# Side-chain replacements in a nanobody directed at a DUF4325 protein

The target was a DUF4325 domain-containing protein from Chloroflexota, and the sequence used may represent only one domain of it. The binder was a 120-residue nanobody, numbered here sequentially along its chain rather than by an antibody convention.

Target sequence: MNRIQLAEQIGKYCVTVQDGQRVYAQIYPLLKAAQPVQLDFAGVQVVASPFLNVAVGRLLRDFDSETLNKLLKFENLAVGFKPILRRVIENAKRYYADPKYREAVEAVITKREEDFDAD

Starting nanobody: QVQLQESGGGLVQPGGSLRLSCAASGSISSFEDIGWYRQDPGKGRELVALITSDGSIDYAGSVKGRFTISRDNAKNTVYLEMSSLKPEDTAVYYCNANRLRTGVFDSDFWGQGTQVTVSS

Backbone model:
Amino acid sequence: MNRIQLAEQIGKYCVTVQDGQRVYAQIYPLLKAAQPVQLDFAGVQVVASPFLNVAVGRLLRDFDSETLNKLLKFENLAVGFKPILRRVIENAKRYYADPKYREAVEAVITKREEDFDAD
Amino acid sequence: QVQLQESGGGLVQPGGSLRLSCAASGSISSFEDIGWYRQDPGKGRELVALITSDGSIDYAGSVKGRFTISRDNAKNTVYLEMSSLKPEDTAVYYCNANRLRTGVFDSDFWGQGTQVTVSS
Repeated sequence: MNRIQLAEQIGKYCVTVQDGQRVYAQIYPLLKAAQPVQLDFAGVQVVASPFLNVAVGRLLRDFDSETLNKLLKFENLAVGFKPILRRVIENAKRYYADPKYREAVEAVITKREEDFDAD
Repeated sequence: QVQLQESGGGLVQPGGSLRLSCAASGSISSFEDIGWYRQDPGKGRELVALITSDGSIDYAGSVKGRFTISRDNAKNTVYLEMSSLKPEDTAVYYCNANRLRTGVFDSDFWGQGTQVTVSS
């Protein structure tokens, strides 16, 4: 069982895209290999949608809900954070259900990365 | 198929009261979390009140002491009693539910929404 202790790895505040990417990069290969993962929120004081969109929502690009429900578990998630997580998941499902919309957003992201690197 | 239908919205003066109802087509005892959300124009939906299957309740700070969520399992209905209403409470109010044994990544059920307008 692969336990990710968010407060130890990220700290009290799970709020940024950068921290979301770090968690995503850790758990994506494990999930791809069908290994169970636990995200442990003990000690986390704030959770925000930029973090969850990247760490969790983005997983719905490559994994269906059934697979994620089986492999990815949420531990010690405070009741007040549940609505934020459910909104992130709802938005991600809507985003990835429309391939045309997803392709357009991905093209914009690629253009931003090219512009940034040209700097 | 689960269907949720809200009622009880309307126009009310500041300081007034309204009772919202969310009727479910199935047994509400089969739901893990049932709640009320509201949405201002141009904004996302925000939690107003949540009641879990074990009876835990959570309120948004802006409504604590003014709103009360409750459930009546015999009528398959969840209520939001709203008192001391303020213009800031003006929004479309939505009922939301997710089933027991539903995984975190399964979709929730949403009602159609009912408009609450607080204006003099």

The site on the target was mostly helical, with a short strand from Leu72 to Phe74. It combined the nonpolar side chains of Val56, Leu60, Leu68, Leu72, Phe74 and Ile89 with polar Ser65 and Asn69 and charged residues such as Glu66, Lys82, Arg86 and Lys93. The starting nanobody met it chiefly through its third complementarity-determining loop, CDR3. All structures and outcomes described here were computed, and none was measured in a laboratory.

## 1. Positions 105 and 106

The first round put leucine in place of the nanobody's Phe105 and phenylalanine in place of Asp106, both in CDR3. Predicted affinity fell sharply. Phe105 had nestled among the target's Val56, Leu60, Leu68, Leu72, Phe74 and Ile89, while Asp106 had hydrogen-bonded to Asn69. The variant could not be placed reliably on the target, so its contacts were unknown. Leucine may have underfilled the pocket, and a phenyl ring cannot replace aspartate's hydrogen bond.

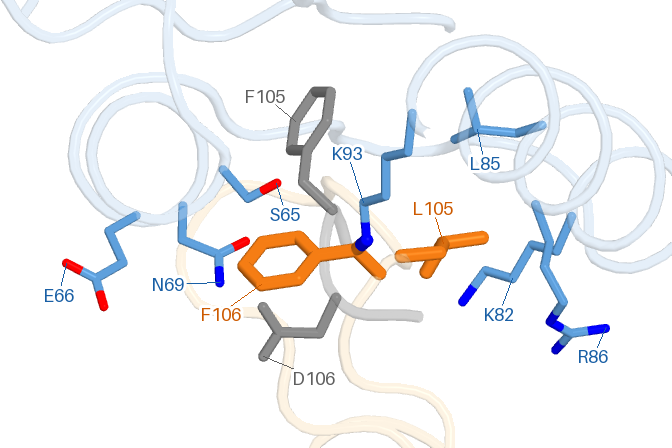
Leucine 105 and phenylalanine 106 near the target's Ser65, Asn69 and Lys93, with old side chains gray, new ones orange and target residues blue. Here and below, any dashes link polar atoms that lie close in one sampled model; some don't hold up in repeat predictions, and the text doesn't count them.

## 2. Positions 104 and 106

With serine in place of Val104 and asparagine in place of Asp106, the nanobody came out far behind in the prediction, and its position became uncertain. Val104 had rested against the target's Phe74 and bonded to Asn69 through the backbone. Serine offers little nonpolar surface to an aromatic ring, and asparagine keeps aspartate's shape without its charge. Either loss could have mattered.

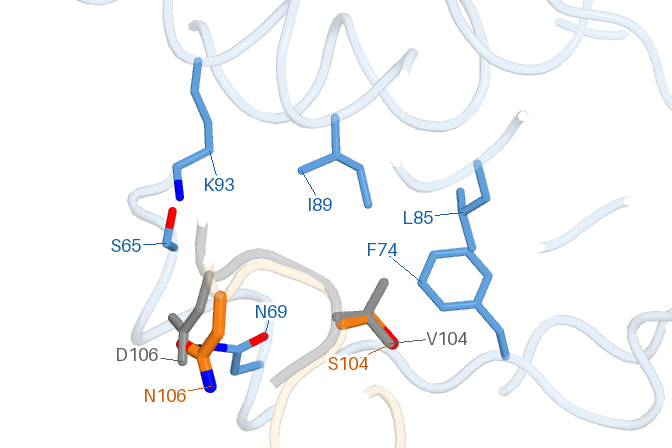
Serine 104 and asparagine 106 with the target's Asn69, Phe74 and Ile89.

## 3. Positions 104 and 105

Threonine in place of Val104 and lysine in place of Phe105 made binding much less likely, by the model. No dependable complex emerged. Threonine resembles valine in shape but would bring a hydroxyl toward the target's Phe74. Lysine would carry a charge into the nonpolar pocket, which is usually costly without an opposite charge nearby.

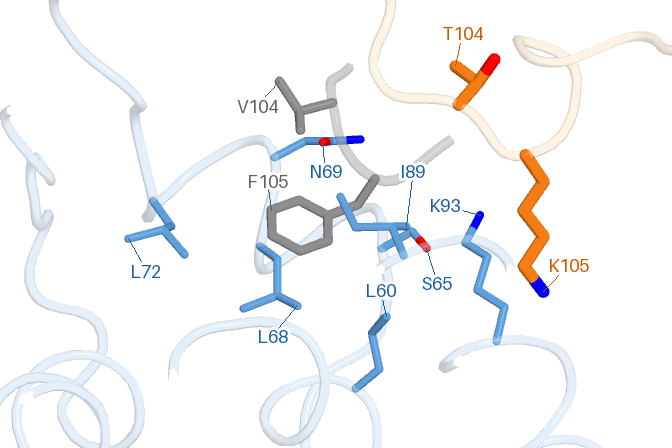
Threonine 104 and lysine 105, overlaid on the earlier design's pose, near the target's Leu68, Asn69 and Ile89.

## 4. Positions 104 and 108

This round tested isoleucine in place of Val104 and tyrosine in place of Asp108, also in CDR3. The variant fell well behind in the prediction and had no trustworthy placement. Isoleucine preserved the nonpolar character that had faced the target's Phe74, though with extra bulk. Tyrosine removed the charge with which Asp108 had formed a salt bridge to Arg86, arguably the greater disturbance.

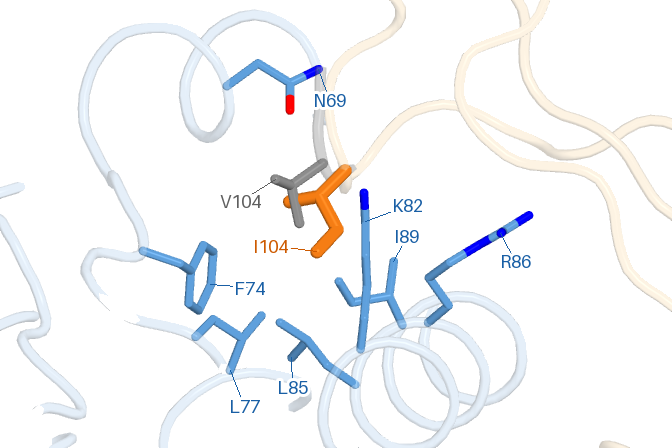
Isoleucine 104 beside the target's Asn69, Phe74 and Leu85.

## 5. Positions 103 and 105

Glutamate in place of Gly103, together with leucine in place of Phe105, brought a large fall in predicted affinity. Gly103, in CDR3, had only grazed the target's Asn69, so it had little direct contact to lose. The model could not settle on a bound arrangement. As in round 1, the smaller leucine was a plausible cause, although the added negative charge might have contributed.

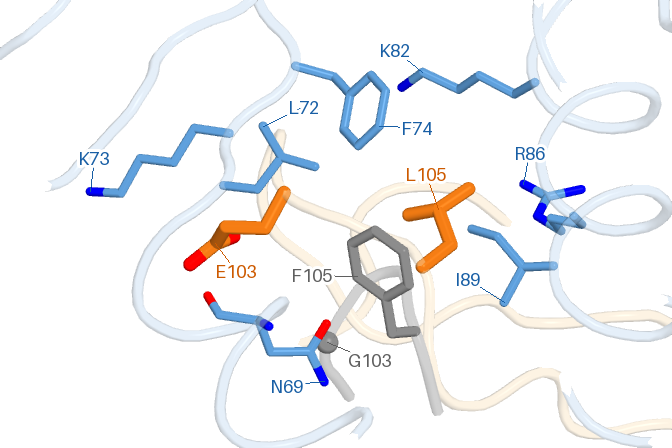
Glutamate 103 and leucine 105 near the target's Asn69, Leu72 and Phe74.

## 6. Positions 98 and 105

The nanobody next received lysine in place of Asn98 and tyrosine in place of Phe105. By the model it was far less likely to bind, and its docking was unreliable. Asn98, in CDR3, had lain against the target's Arg86, which could repel a lysine. Tyrosine retained the ring at position 105 but added a hydroxyl that the pocket may have been unable to accommodate.

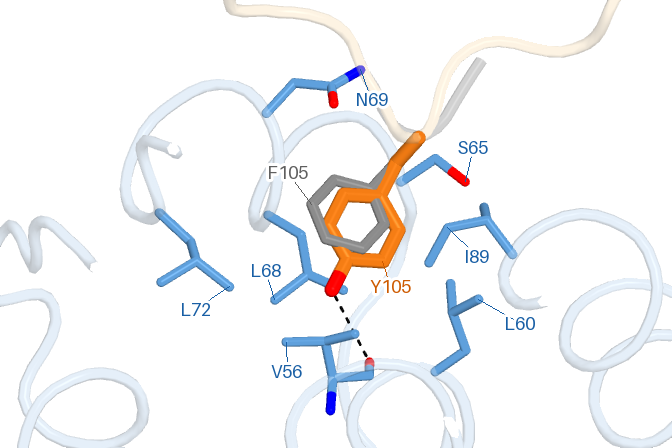
Tyrosine 105 among the target's Val56, Leu60, Leu68 and Ile89.

## 7. Positions 58 and 103

Tyrosine in place of Asp58, in CDR2, and asparagine in place of Gly103 lowered predicted affinity, plainly but less steeply than the earlier replacements. Asp58 had brushed the target's Val79 and Gly80, and Gly103 had brushed Asn69. The variant's placement was uncertain, and such marginal contacts did not explain the decline.

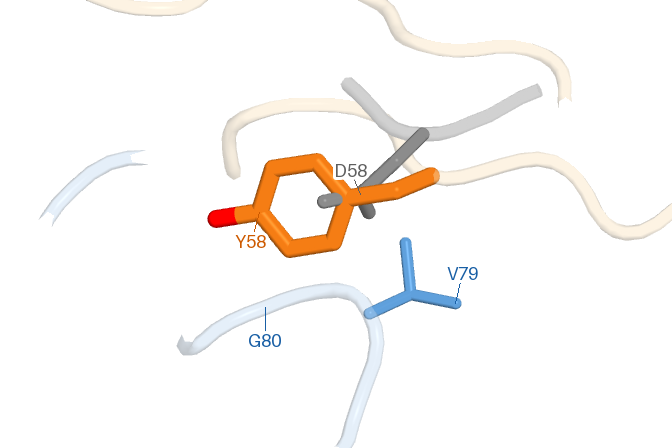
Tyrosine 58 next to the target's Val79 and Gly80.

## 8. Positions 105 and 108

A design with alanine in place of Phe105 and threonine in place of Asp108 finished far behind in the prediction, with no credible binding geometry. Alanine's methyl group would leave most of the ring's space empty, and neutral threonine could not reproduce the salt bridge to the target's Arg86. Nonpolar burial and charge pairing were therefore probably lost together.

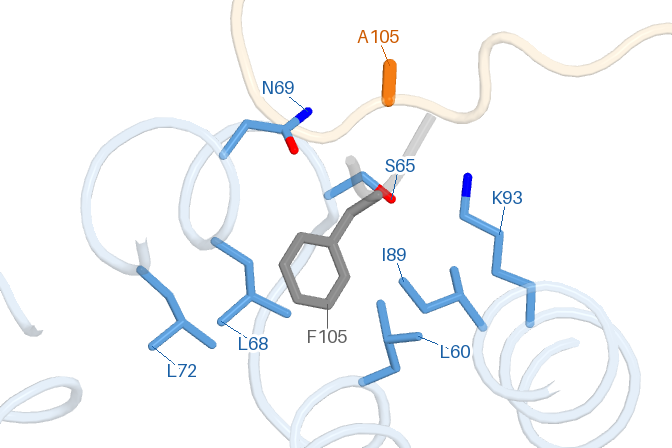
Alanine 105, superimposed on the earlier design's pose, with the target's Leu60, Leu68 and Ile89.

## 9. Positions 33 and 50

This round placed tyrosine in place of Asp33, in CDR1, and threonine in place of Leu50, in CDR2. Predicted affinity dropped steeply, and the complex could not be modelled with confidence. Asp33 had formed salt bridges with the target's Lys82 and Arg86, whereas Leu50 had only skimmed Val79. Removing the acid was the more obvious suspect, although its effect was not isolated.

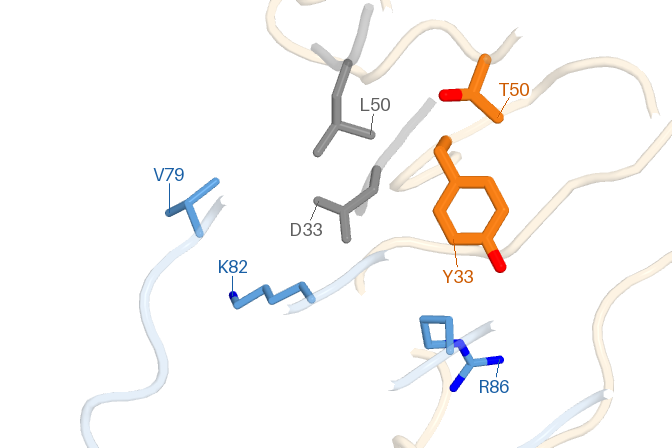
Tyrosine 33 and threonine 50 near the target's Val79, Lys82 and Arg86.

## 10. Positions 33 and 103

Leucine in place of Asp33 and proline in place of Gly103 left the nanobody much less likely to bind, by the model. Its location on the target was again unresolved. Leucine is close to aspartate in shape but offers no charge to the target's Lys82 and Arg86. Proline restricts the backbone far more than glycine does and may have distorted CDR3 beside Asn69.

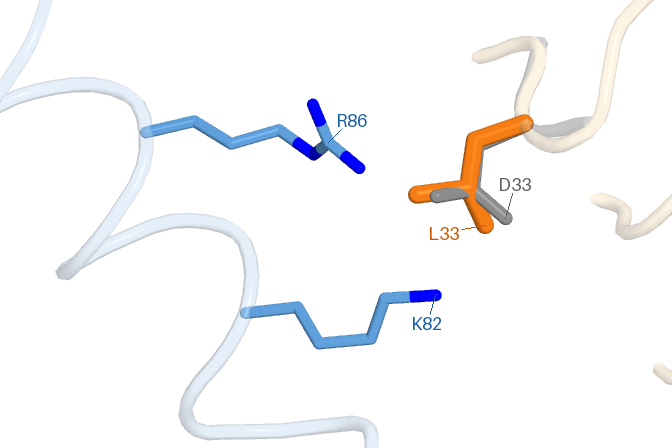
Leucine 33, overlaid on the earlier design's pose, facing the target's Lys82 and Arg86.

## 11. Positions 106 and 108

With glutamate in place of Asp106 and serine in place of Asp108, predicted affinity fell a long way, and no reliable arrangement was found. Glutamate kept the charge, but its greater length might have displaced the hydrogen bond to the target's Asn69. Serine, like tyrosine and threonine before it, could form no salt bridge with Arg86.

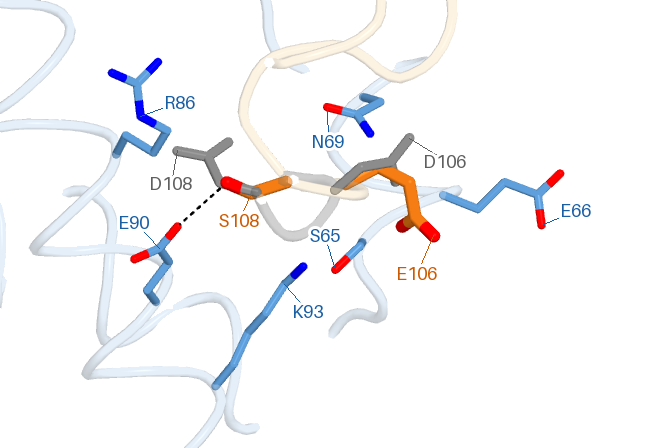
Glutamate 106 and serine 108 with the target's Asn69, Arg86 and Glu90.

## 12. Positions 105 and 108

Leucine in place of Phe105 was now combined with glutamate in place of Asp108. The pair came out far behind in the prediction, and the new contacts could not be established. Glutamate could in principle still have paired with the target's Arg86. Leucine 105 had now fared badly alongside three different replacements, which strengthened the inference that the pocket favored phenylalanine.

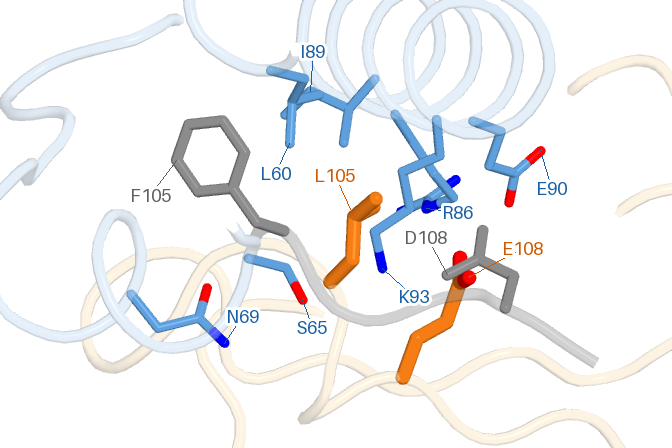
Leucine 105 and glutamate 108 near the target's Leu60, Arg86, Ile89 and Glu90.

## 13. Positions 103 and 107

Arginine in place of Gly103 and glutamate in place of Ser107, both in CDR3, raised predicted affinity. Where glycine had only grazed the target's Asn69, arginine lay against it and formed a salt bridge with Glu66. At position 107, a hydrogen bond to Lys93 became a salt bridge. The nanobody's Asp58 also made firmer contact with Val79.

Each new side chain met an opposite charge while Phe105 stayed in place, which probably explained the gain, though their shares could not be separated. Both were carried forward in what became the best design so far.

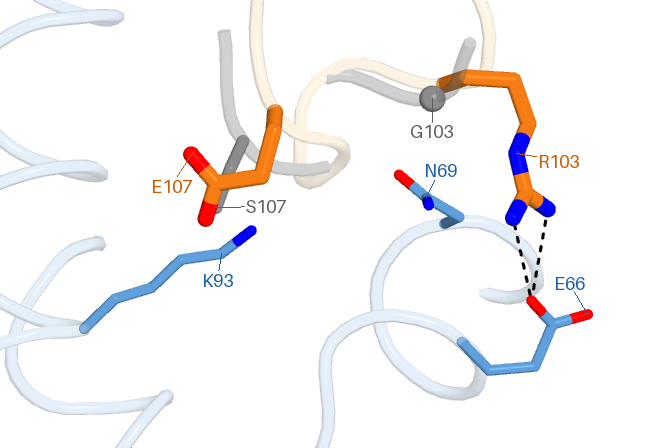
Arginine 103 and glutamate 107 with the target's Glu66, Asn69 and Lys93.

## 14. Positions 98 and 105

Tryptophan in place of Asn98 and arginine in place of Phe105 made binding far less likely, by the model, than for the round 13 design. The variant had no dependable position. Tryptophan may have crowded the target's Arg86, against which asparagine had rested. Arginine, like lysine in round 3, would have put a charge into nonpolar surroundings.

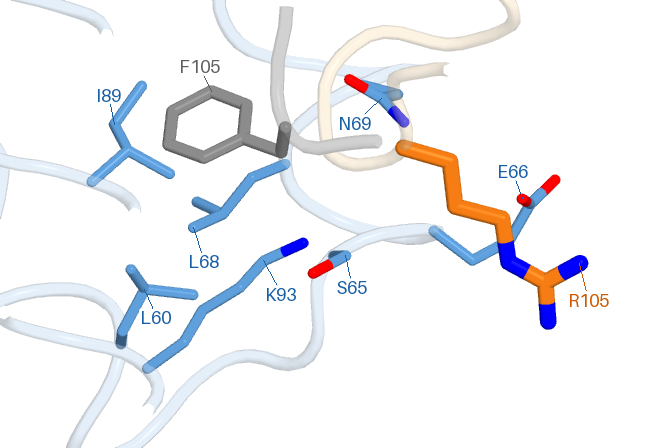
Arginine 105, superimposed on the earlier design's pose, near the target's Leu60, Leu68 and Ile89.

## 15. Positions 33 and 105

Serine in place of Asp33 and tryptophan in place of Phe105 sent predicted affinity far below that of the best design so far, and the bound arrangement was uncertain. Serine gave up the salt bridge to the target's Lys82. Tryptophan is aromatic but larger than phenylalanine, and may not have fitted. Taken with the leucine, alanine and tyrosine variants, this suggested a pocket selective for both shape and polarity.

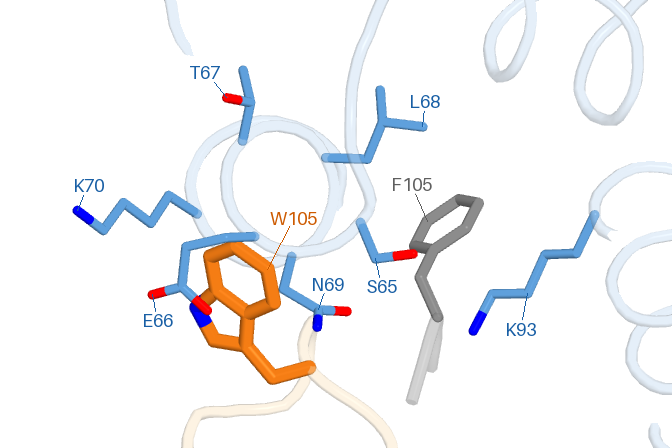
Tryptophan 105, overlaid on the earlier design's pose, beside the target's Ser65, Leu68 and Asn69.

## 16. Positions 102 and 107

The nanobody with valine in place of Thr102, in CDR3, and aspartate in place of Glu107 came out ahead in the prediction. Threonine had made glancing contact with the target's Asn69 and Lys73, and valine did so only with Asn69. Aspartate retained the salt bridge to Lys93, and the nanobody's Leu100 newly rested against Lys82. The shorter acid may have helped seat the loop, but the contacts did not identify a cause. Both replacements entered the best design so far.

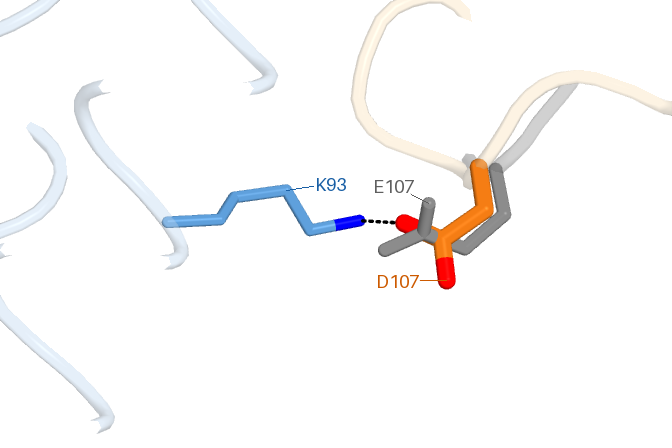
Aspartate in place of Glu107, beside the target's Lys93.

## 17. Positions 32 and 52

Aspartate in place of Glu32, in CDR1, and serine in place of Thr52, in CDR2, made the nanobody more likely to bind, by the model. Neither acid at position 32 touched the target consistently. Threonine 52 had leaned on the target's Val79, whereas serine hydrogen-bonded to Lys82. That bond offered the most direct explanation, though an indirect effect of Asp32 could not be excluded. Both were kept in the best design so far.

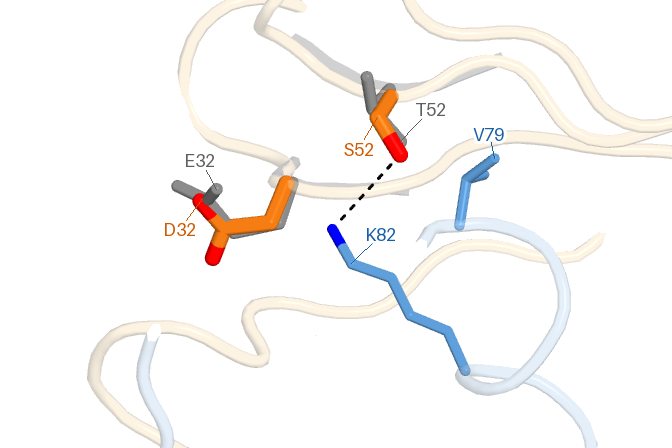
Aspartate 32 and serine 52 with the target's Val79 and Lys82.

## 18. Positions 52 and 108

With asparagine in place of Ser52 and glutamate in place of Asp108, predicted affinity fell markedly. Asparagine lost the hydrogen bond to the target's Lys82 and found no lasting partner. Glutamate kept the salt bridge to Arg86 and lay along that side chain, but came close to the like charge of Glu90. The nanobody's Asp33 also lost Lys82, and its framework Leu47 lost Pro83, although Val104 gained contact with Leu85. Repulsion and the disruption around Lys82 could both have contributed, and neither replacement was retained.

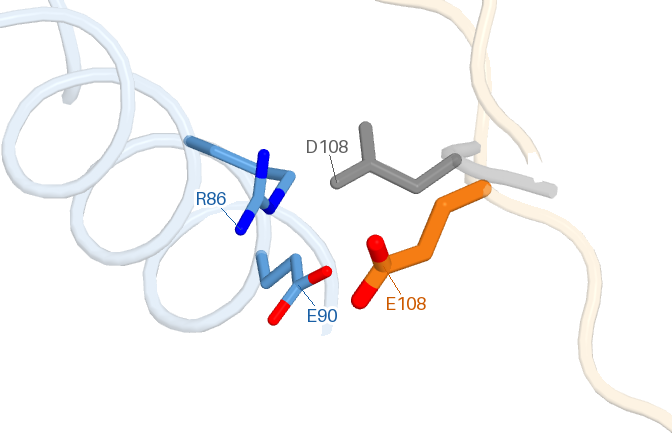
Glutamate 108 with the target's Arg86 and Glu90.

## The resulting design

The best design overall came from round 17. It differed from the start by Asp32, Ser52, Val102, Arg103 and Asp107, came out far ahead of it in the prediction, and had a confidently modelled interface.

Final nanobody: QVQLQESGGGLVQPGGSLRLSCAASGSISSFDDIGWYRQDPGKGRELVALISSDGSIDYAGSVKGRFTISRDNAKNTVYLEMSSLKPEDTAVYYCNANRLRVRVFDDDFWGQGTQVTVSS

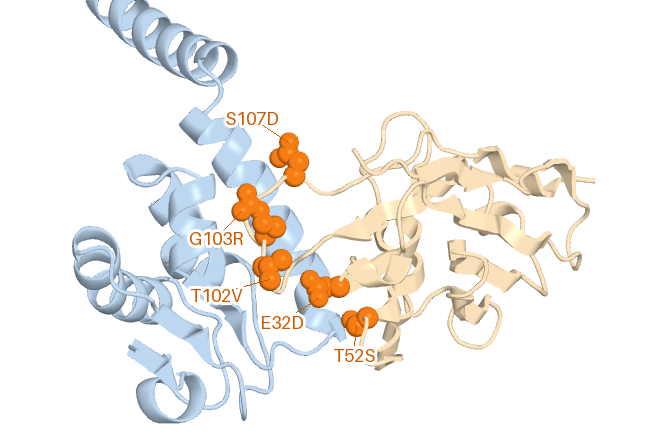
The whole final complex, with the target pale blue, the nanobody pale orange and the side chains that differ from the start as orange spheres.

## What the predictions favored at this site

Because replacements were always made in pairs, preferences at single positions remained inferences. The predictions favored phenylalanine at nanobody position 105, filling the target's nonpolar pocket while its backbone bonded to Ser65, Asn69 and Lys93. On either side, they favored Val104 against the target's Phe74 and Asp106 bonded to Asn69.

Around this core, the model preferred complementary charges: the nanobody's Arg103 opposite Glu66, Asp107 opposite Lys93 (where glutamate also served), Asp108 opposite Arg86 and Asp33 opposite Lys82. The small hydroxyl side chain of Ser52 also suited Lys82, while the nanobody's Leu47 and Leu50 covered Pro83 and Asn98 rested against Arg86.

The predictions argued against smaller, larger or more polar residues at position 105, against altering its neighbors at 104 and 106, and against removing the acids at 33 and 108 or lengthening the latter toward the target's Glu90. They favored leaving this core intact and matching the target's charged residues around its edge.